# A nanobody against an ASCH domain-containing protein

The target was a bacterial ASCH domain-containing protein: MSDYPAKTCDISNLVRHPKLVEAAVRGMKTRQGRDGVYAWPEETFELEGVTFVVTSLTRERLGDMTDADAQAEGYPNLAAYKDLILRMHKGMQWNPDALVWVHRFRKLDAAPACEG

The starting nanobody, numbered sequentially rather than by an antibody scheme, was: QVQLVESGGGMVQPGGSLRLSCAASGFTFSDSIMSWVRRAPGKGPEWVSTIRGSGSSISYAESVEGRFTISRDNAKNTLYLQMNSLKPEDTALYYCAKLDYGDDGEAYAYWGQGTQVTVSS

All structures, and the effect of every mutation, were computed rather than measured.

## Around target Y75 and D83

In the presence of A107K, in the binder's CDR3, predicted binding appeared diminished. The alanine had made a backbone hydrogen bond to target Y75 and rested against target Y75 and Y81. With lysine, the binder could not be placed reliably, perhaps because a long, charged side chain was ill suited to this aromatic niche. The starting design remained the incumbent.

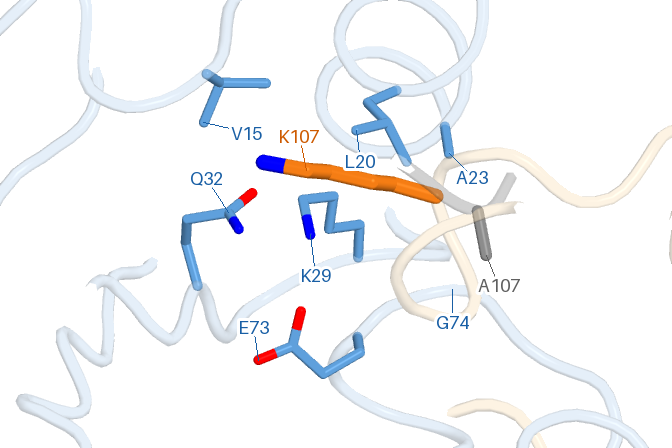
A107K laid onto the earlier pose, with the old side chain in gray, the new one in orange, and target residues including L20, E73 and G74 in blue. Only one of the repeated predictions is pictured each time, with dashes for its possible hydrogen bonds; only those that persist from model to model count as bonds in the text.

The R52Y mutation in CDR2 compromised predicted affinity and was dropped. The arginine had formed a salt bridge with target D83, which a neutral tyrosine could not reproduce. The variant had no dependable binding mode, but the missing charge pair was a plausible cause.

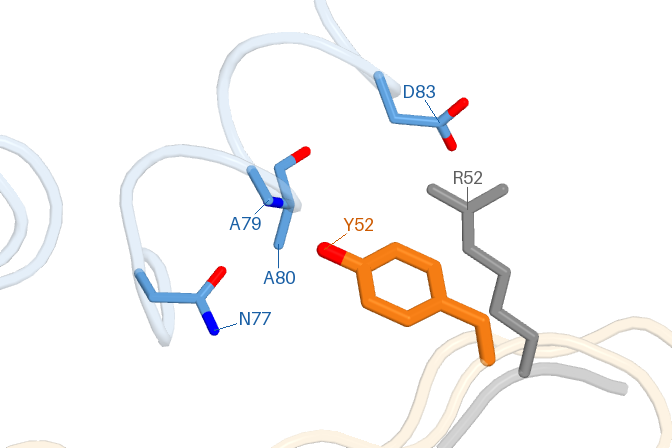
R52Y with target N77, A79, A80 and D83.

## Target H17, K19 and L20

The next step, Y108F in CDR3, was flagged as a possible affinity gain. Both rings lay against target H17, K19 and L20, so the contacts did not explain the difference. Removing the hydroxyl may have lowered the cost of shedding water on binding. Y108F entered the incumbent.

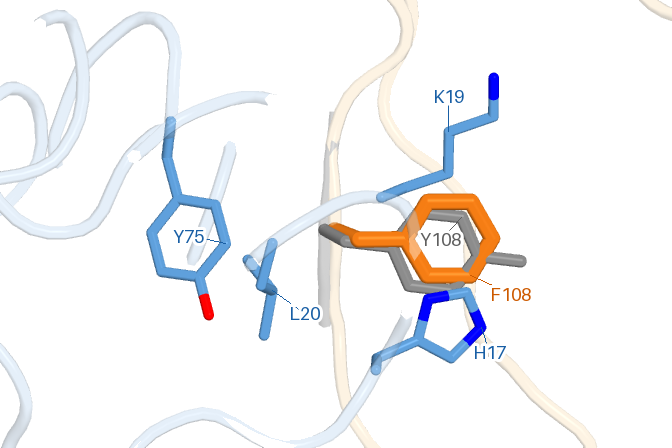
Y108F with target H17, K19, L20 and Y75.

## Target P76 and the adjoining helix

With S35M installed in CDR1, the nanobody was predicted to be a far inferior binder. Serine had touched target P76, whereas methionine left no convincing complex. A long, flexible chain may have fitted poorly against the rigid proline, and the incumbent stood.

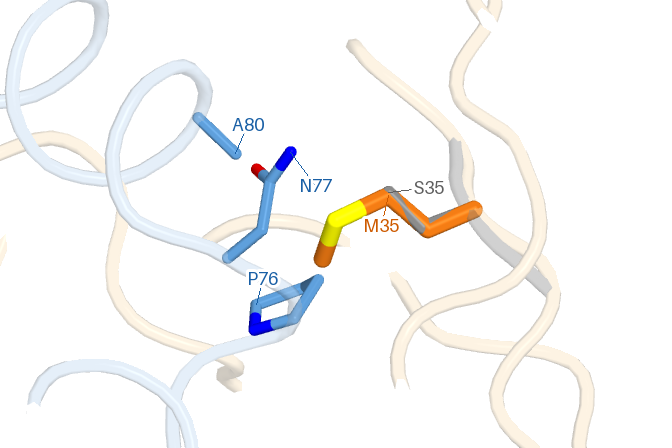
S35M laid onto the earlier pose, with target P76, N77 and A80.

In the presence of L99S, modelled binding appeared greatly diminished. This CDR3 leucine had sat among target Y75, P76, A80 and L84, and the serine variant found no reliable placement. A small hydroxyl-bearing side chain probably could not cover that largely nonpolar patch. Leucine was retained.

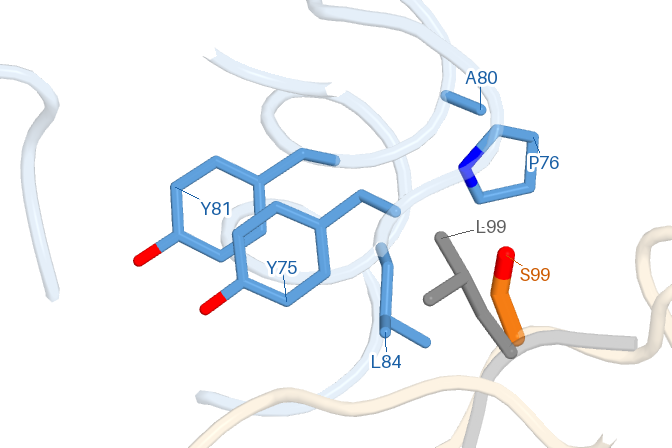
L99S with target Y75, P76, A80, Y81 and L84.

The A107F mutation severely compromised computed affinity. Alanine's backbone hydrogen bond to target Y75 and its packing against target Y75 and Y81 gave way to an uncertain arrangement. Since both lysine and phenylalanine had lost here, limited room seemed a better explanation than charge alone. The incumbent kept alanine.

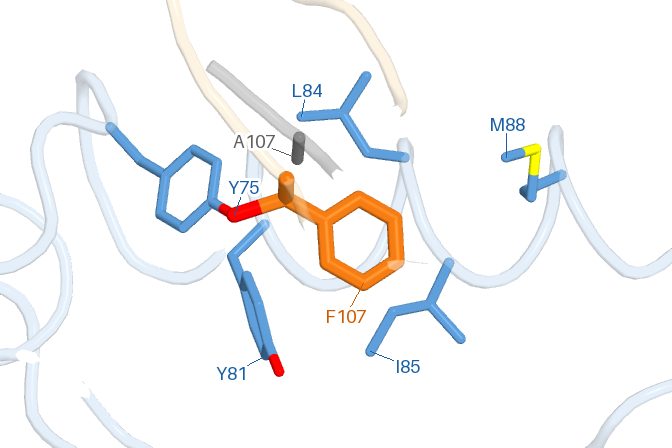
A107F with target Y75, Y81, L84, I85 and M88.

The prediction flagged S35Y as a possible gain in affinity. Where serine had reached only target P76, tyrosine also reached target A80, although framework W111 of the binder lost its backbone hydrogen bond to target R26. Given the methionine result, size alone was an unlikely explanation; a flat aromatic ring, often a good partner for proline, may have mattered more. The incumbent now carried S35Y+Y108F.

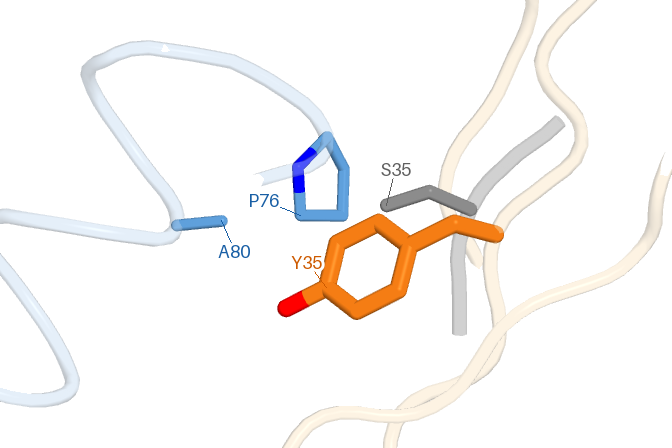
S35Y with target P76 and A80.

## Binder contacts at target K19 and P76

With F108H installed, the nanobody was expected to be an inferior binder. Histidine met target H17, K19 and L20 as phenylalanine had, but contacts shifted elsewhere in CDR3. Binder L99 and A107 lost their packing against target Y75, while binder Y101 left target M88, touched target D83 and R87, and hydrogen-bonded to that aspartate. Like the tyrosine comparison, this suggested that position 108 preferred a less polar ring. Phenylalanine stayed.

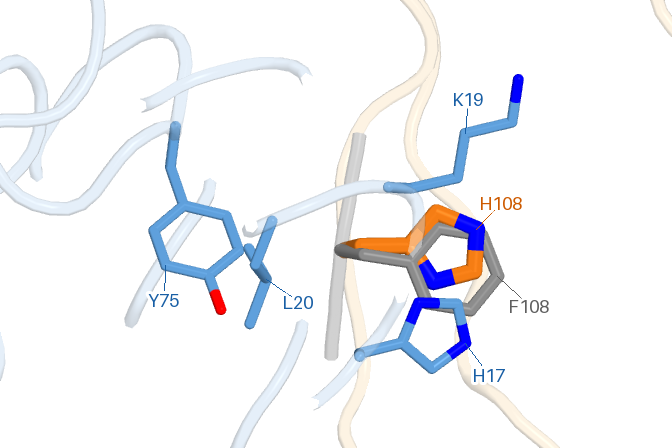
F108H with target H17, K19, L20 and Y75.

In the presence of Y35L, predicted binding appeared sharply reduced. Tyrosine had spanned target P76 and A80, but leucine yielded no trustworthy complex. Two aliphatic residues had now fared badly here, suggesting that hydrophobicity could not replace tyrosine's shape or its hydroxyl. The incumbent was unchanged.

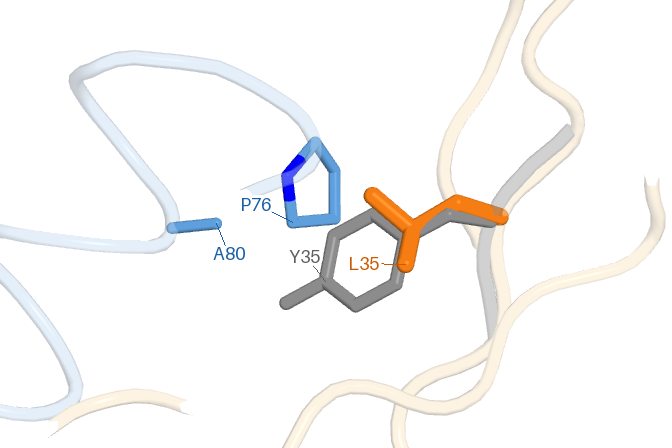
Y35L laid onto the earlier pose, with target P76 and A80.

The Y110G mutation in CDR3 badly compromised modelled affinity and was discarded. Tyrosine had leaned on target K19, and with glycine the binder's position became uncertain. Glycine offered no surface for the lysine to lie along and may also have loosened the loop.

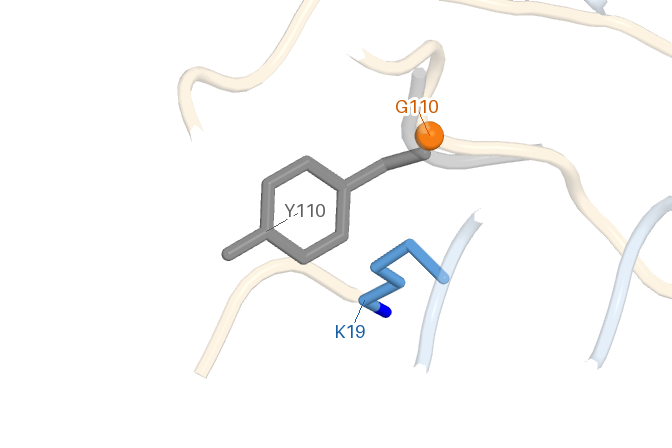
Y110G with target K19.

## CDR3 at target L84 and M88

Y101V was flagged as a possible affinity gain. Valine kept tyrosine's contacts with target L84 and M88, so no new partner accounted for the result. A compact, branched side chain may have matched these nonpolar residues more neatly or steadied the loop. This step made S35Y+Y101V+Y108F the incumbent.

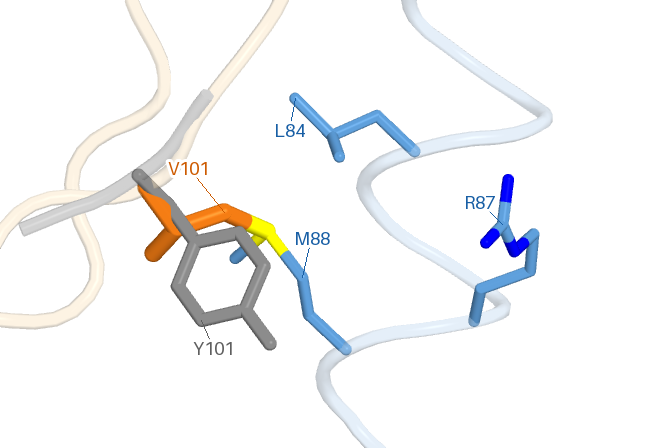
Y101V with target L84, R87 and M88.

## CDR3 at target K19, G74 and R34

With A109D installed, the nanobody was predicted to be a much poorer binder. Alanine had only grazed target K19 and G74, yet the aspartate variant could not be positioned with confidence. Despite the nearby lysine, a carboxylate may have been costly to fit beside the target backbone. Alanine was kept.

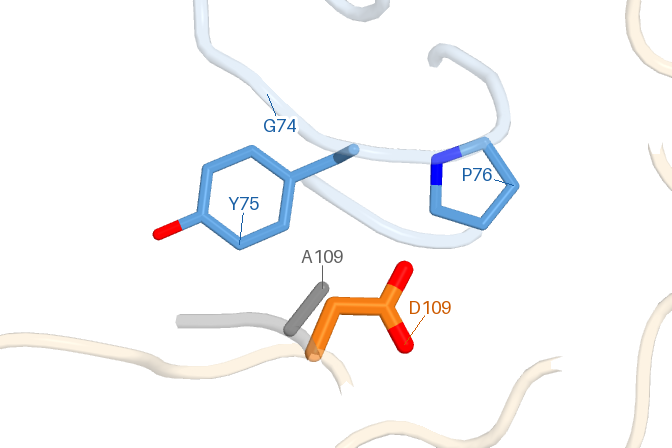
A109D with target G74, Y75 and P76.

In the presence of Y110M, computed binding appeared greatly diminished. Methionine still touched target K19, so the contacts left the loss unexplained. Together with the glycine result, it suggested a need for tyrosine's broad ring, possibly for a cation–π interaction or to support the loop. Tyrosine remained.

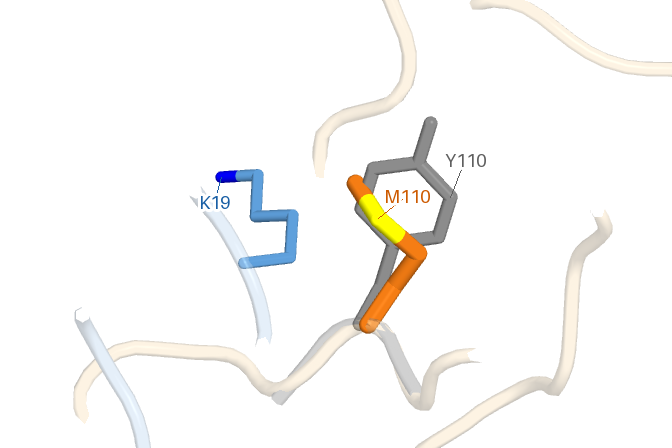
Y110M with target K19.

The E106M mutation heavily compromised predicted affinity and was not carried forward. Glutamate had contacted target L20 and formed a salt bridge with target R34, whereas methionine gave no credible binding mode. Methionine could in principle have packed against the leucine, which pointed to the lost charge as the likelier problem.

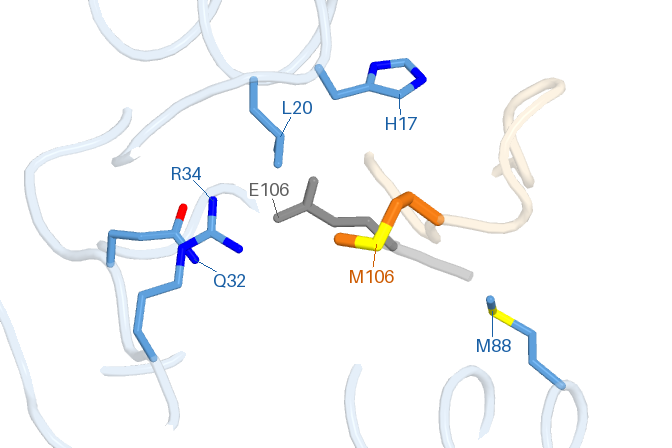
E106M with target H17, L20, Q32, R34 and M88.

## CDR3 along the target helix bearing L84

A107P was flagged as possibly neutral for affinity. Proline preserved the backbone hydrogen bond to target Y75 and the packing against target Y75 and L84 that alanine made in this incumbent, and added target Y81 and I85. Its compact ring apparently fitted where lysine and phenylalanine had not, but the extra contacts brought no clear benefit, and alanine stayed.

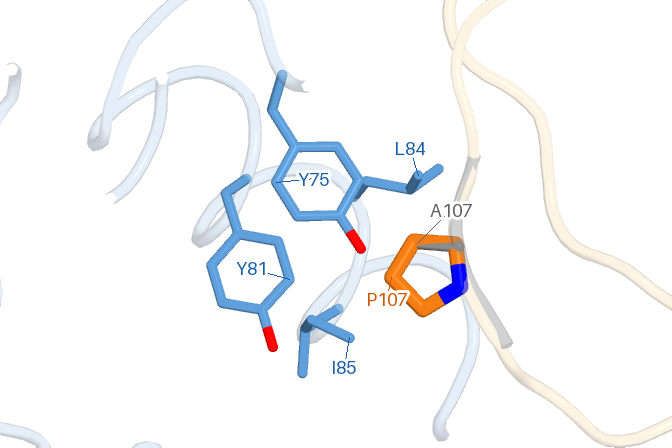
A107P with target Y75, Y81, L84 and I85.

With V101P installed, the nanobody was expected to be a far weaker binder. Proline touched target L84 and M88 just as valine had, but binder A107 lost its packing against target Y75. Unlike valine or tyrosine, proline locked the backbone into a ring and lacked an amide hydrogen, which may have distorted CDR3. The incumbent kept valine.

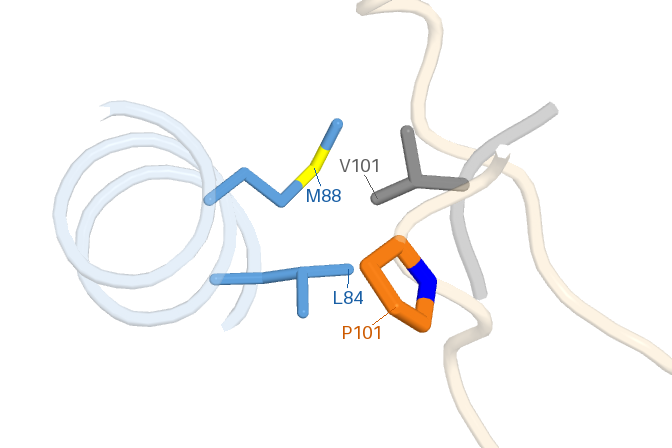
V101P with target L84 and M88.

## The whole interface

The best design, S35Y+Y101V+Y108F, was predicted to bind far better than the start, though confidence in its modelled interface was only moderate.

Its sequence was: QVQLVESGGGMVQPGGSLRLSCAASGFTFSDSIMYWVRRAPGKGPEWVSTIRGSGSSISYAESVEGRFTISRDNAKNTLYLQMNSLKPEDTALYYCAKLDVGDDGEAFAYWGQGTQVTVSS

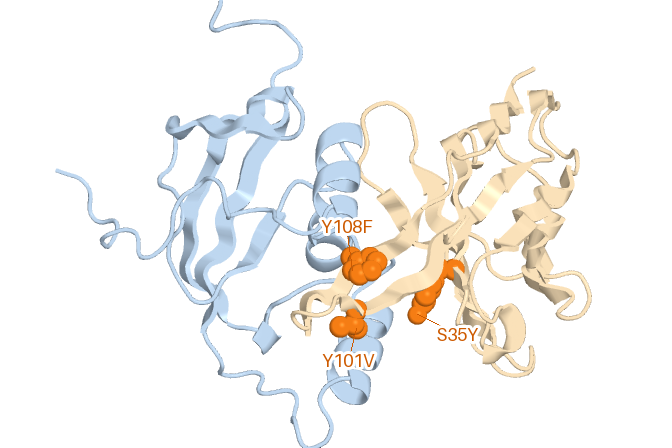
The final complex, with the target in pale blue, the binder in pale orange, and the side chains from S35Y+Y101V+Y108F as orange spheres.

The predictions favored closely fitted, mostly nonpolar cover for the target surface from Y75 to M88. On the binder, that meant tyrosine at 35, leucine at 99, valine at 101, and a compact alanine or proline at 107 with its backbone bonded to target Y75. Around target K19, they favored phenylalanine at binder position 108, alanine at 109 and tyrosine at 110. They also favored keeping binder R52 paired with target D83, and binder E106 with target R34. The salt bridge from binder D104 to target R16, and the framework contacts around target R26, M28 and P76, went untested.

The predictions disfavored methionine or leucine at binder position 35, bulk at 107, a more polar ring at 108, aspartate at 109 and proline at 101, as well as losing the leucine at 99, the ring at 110 or either tested salt bridge. Keeping or adding contacts was no guarantee of better predicted binding; the side chain's shape and polarity apparently had to suit the site too.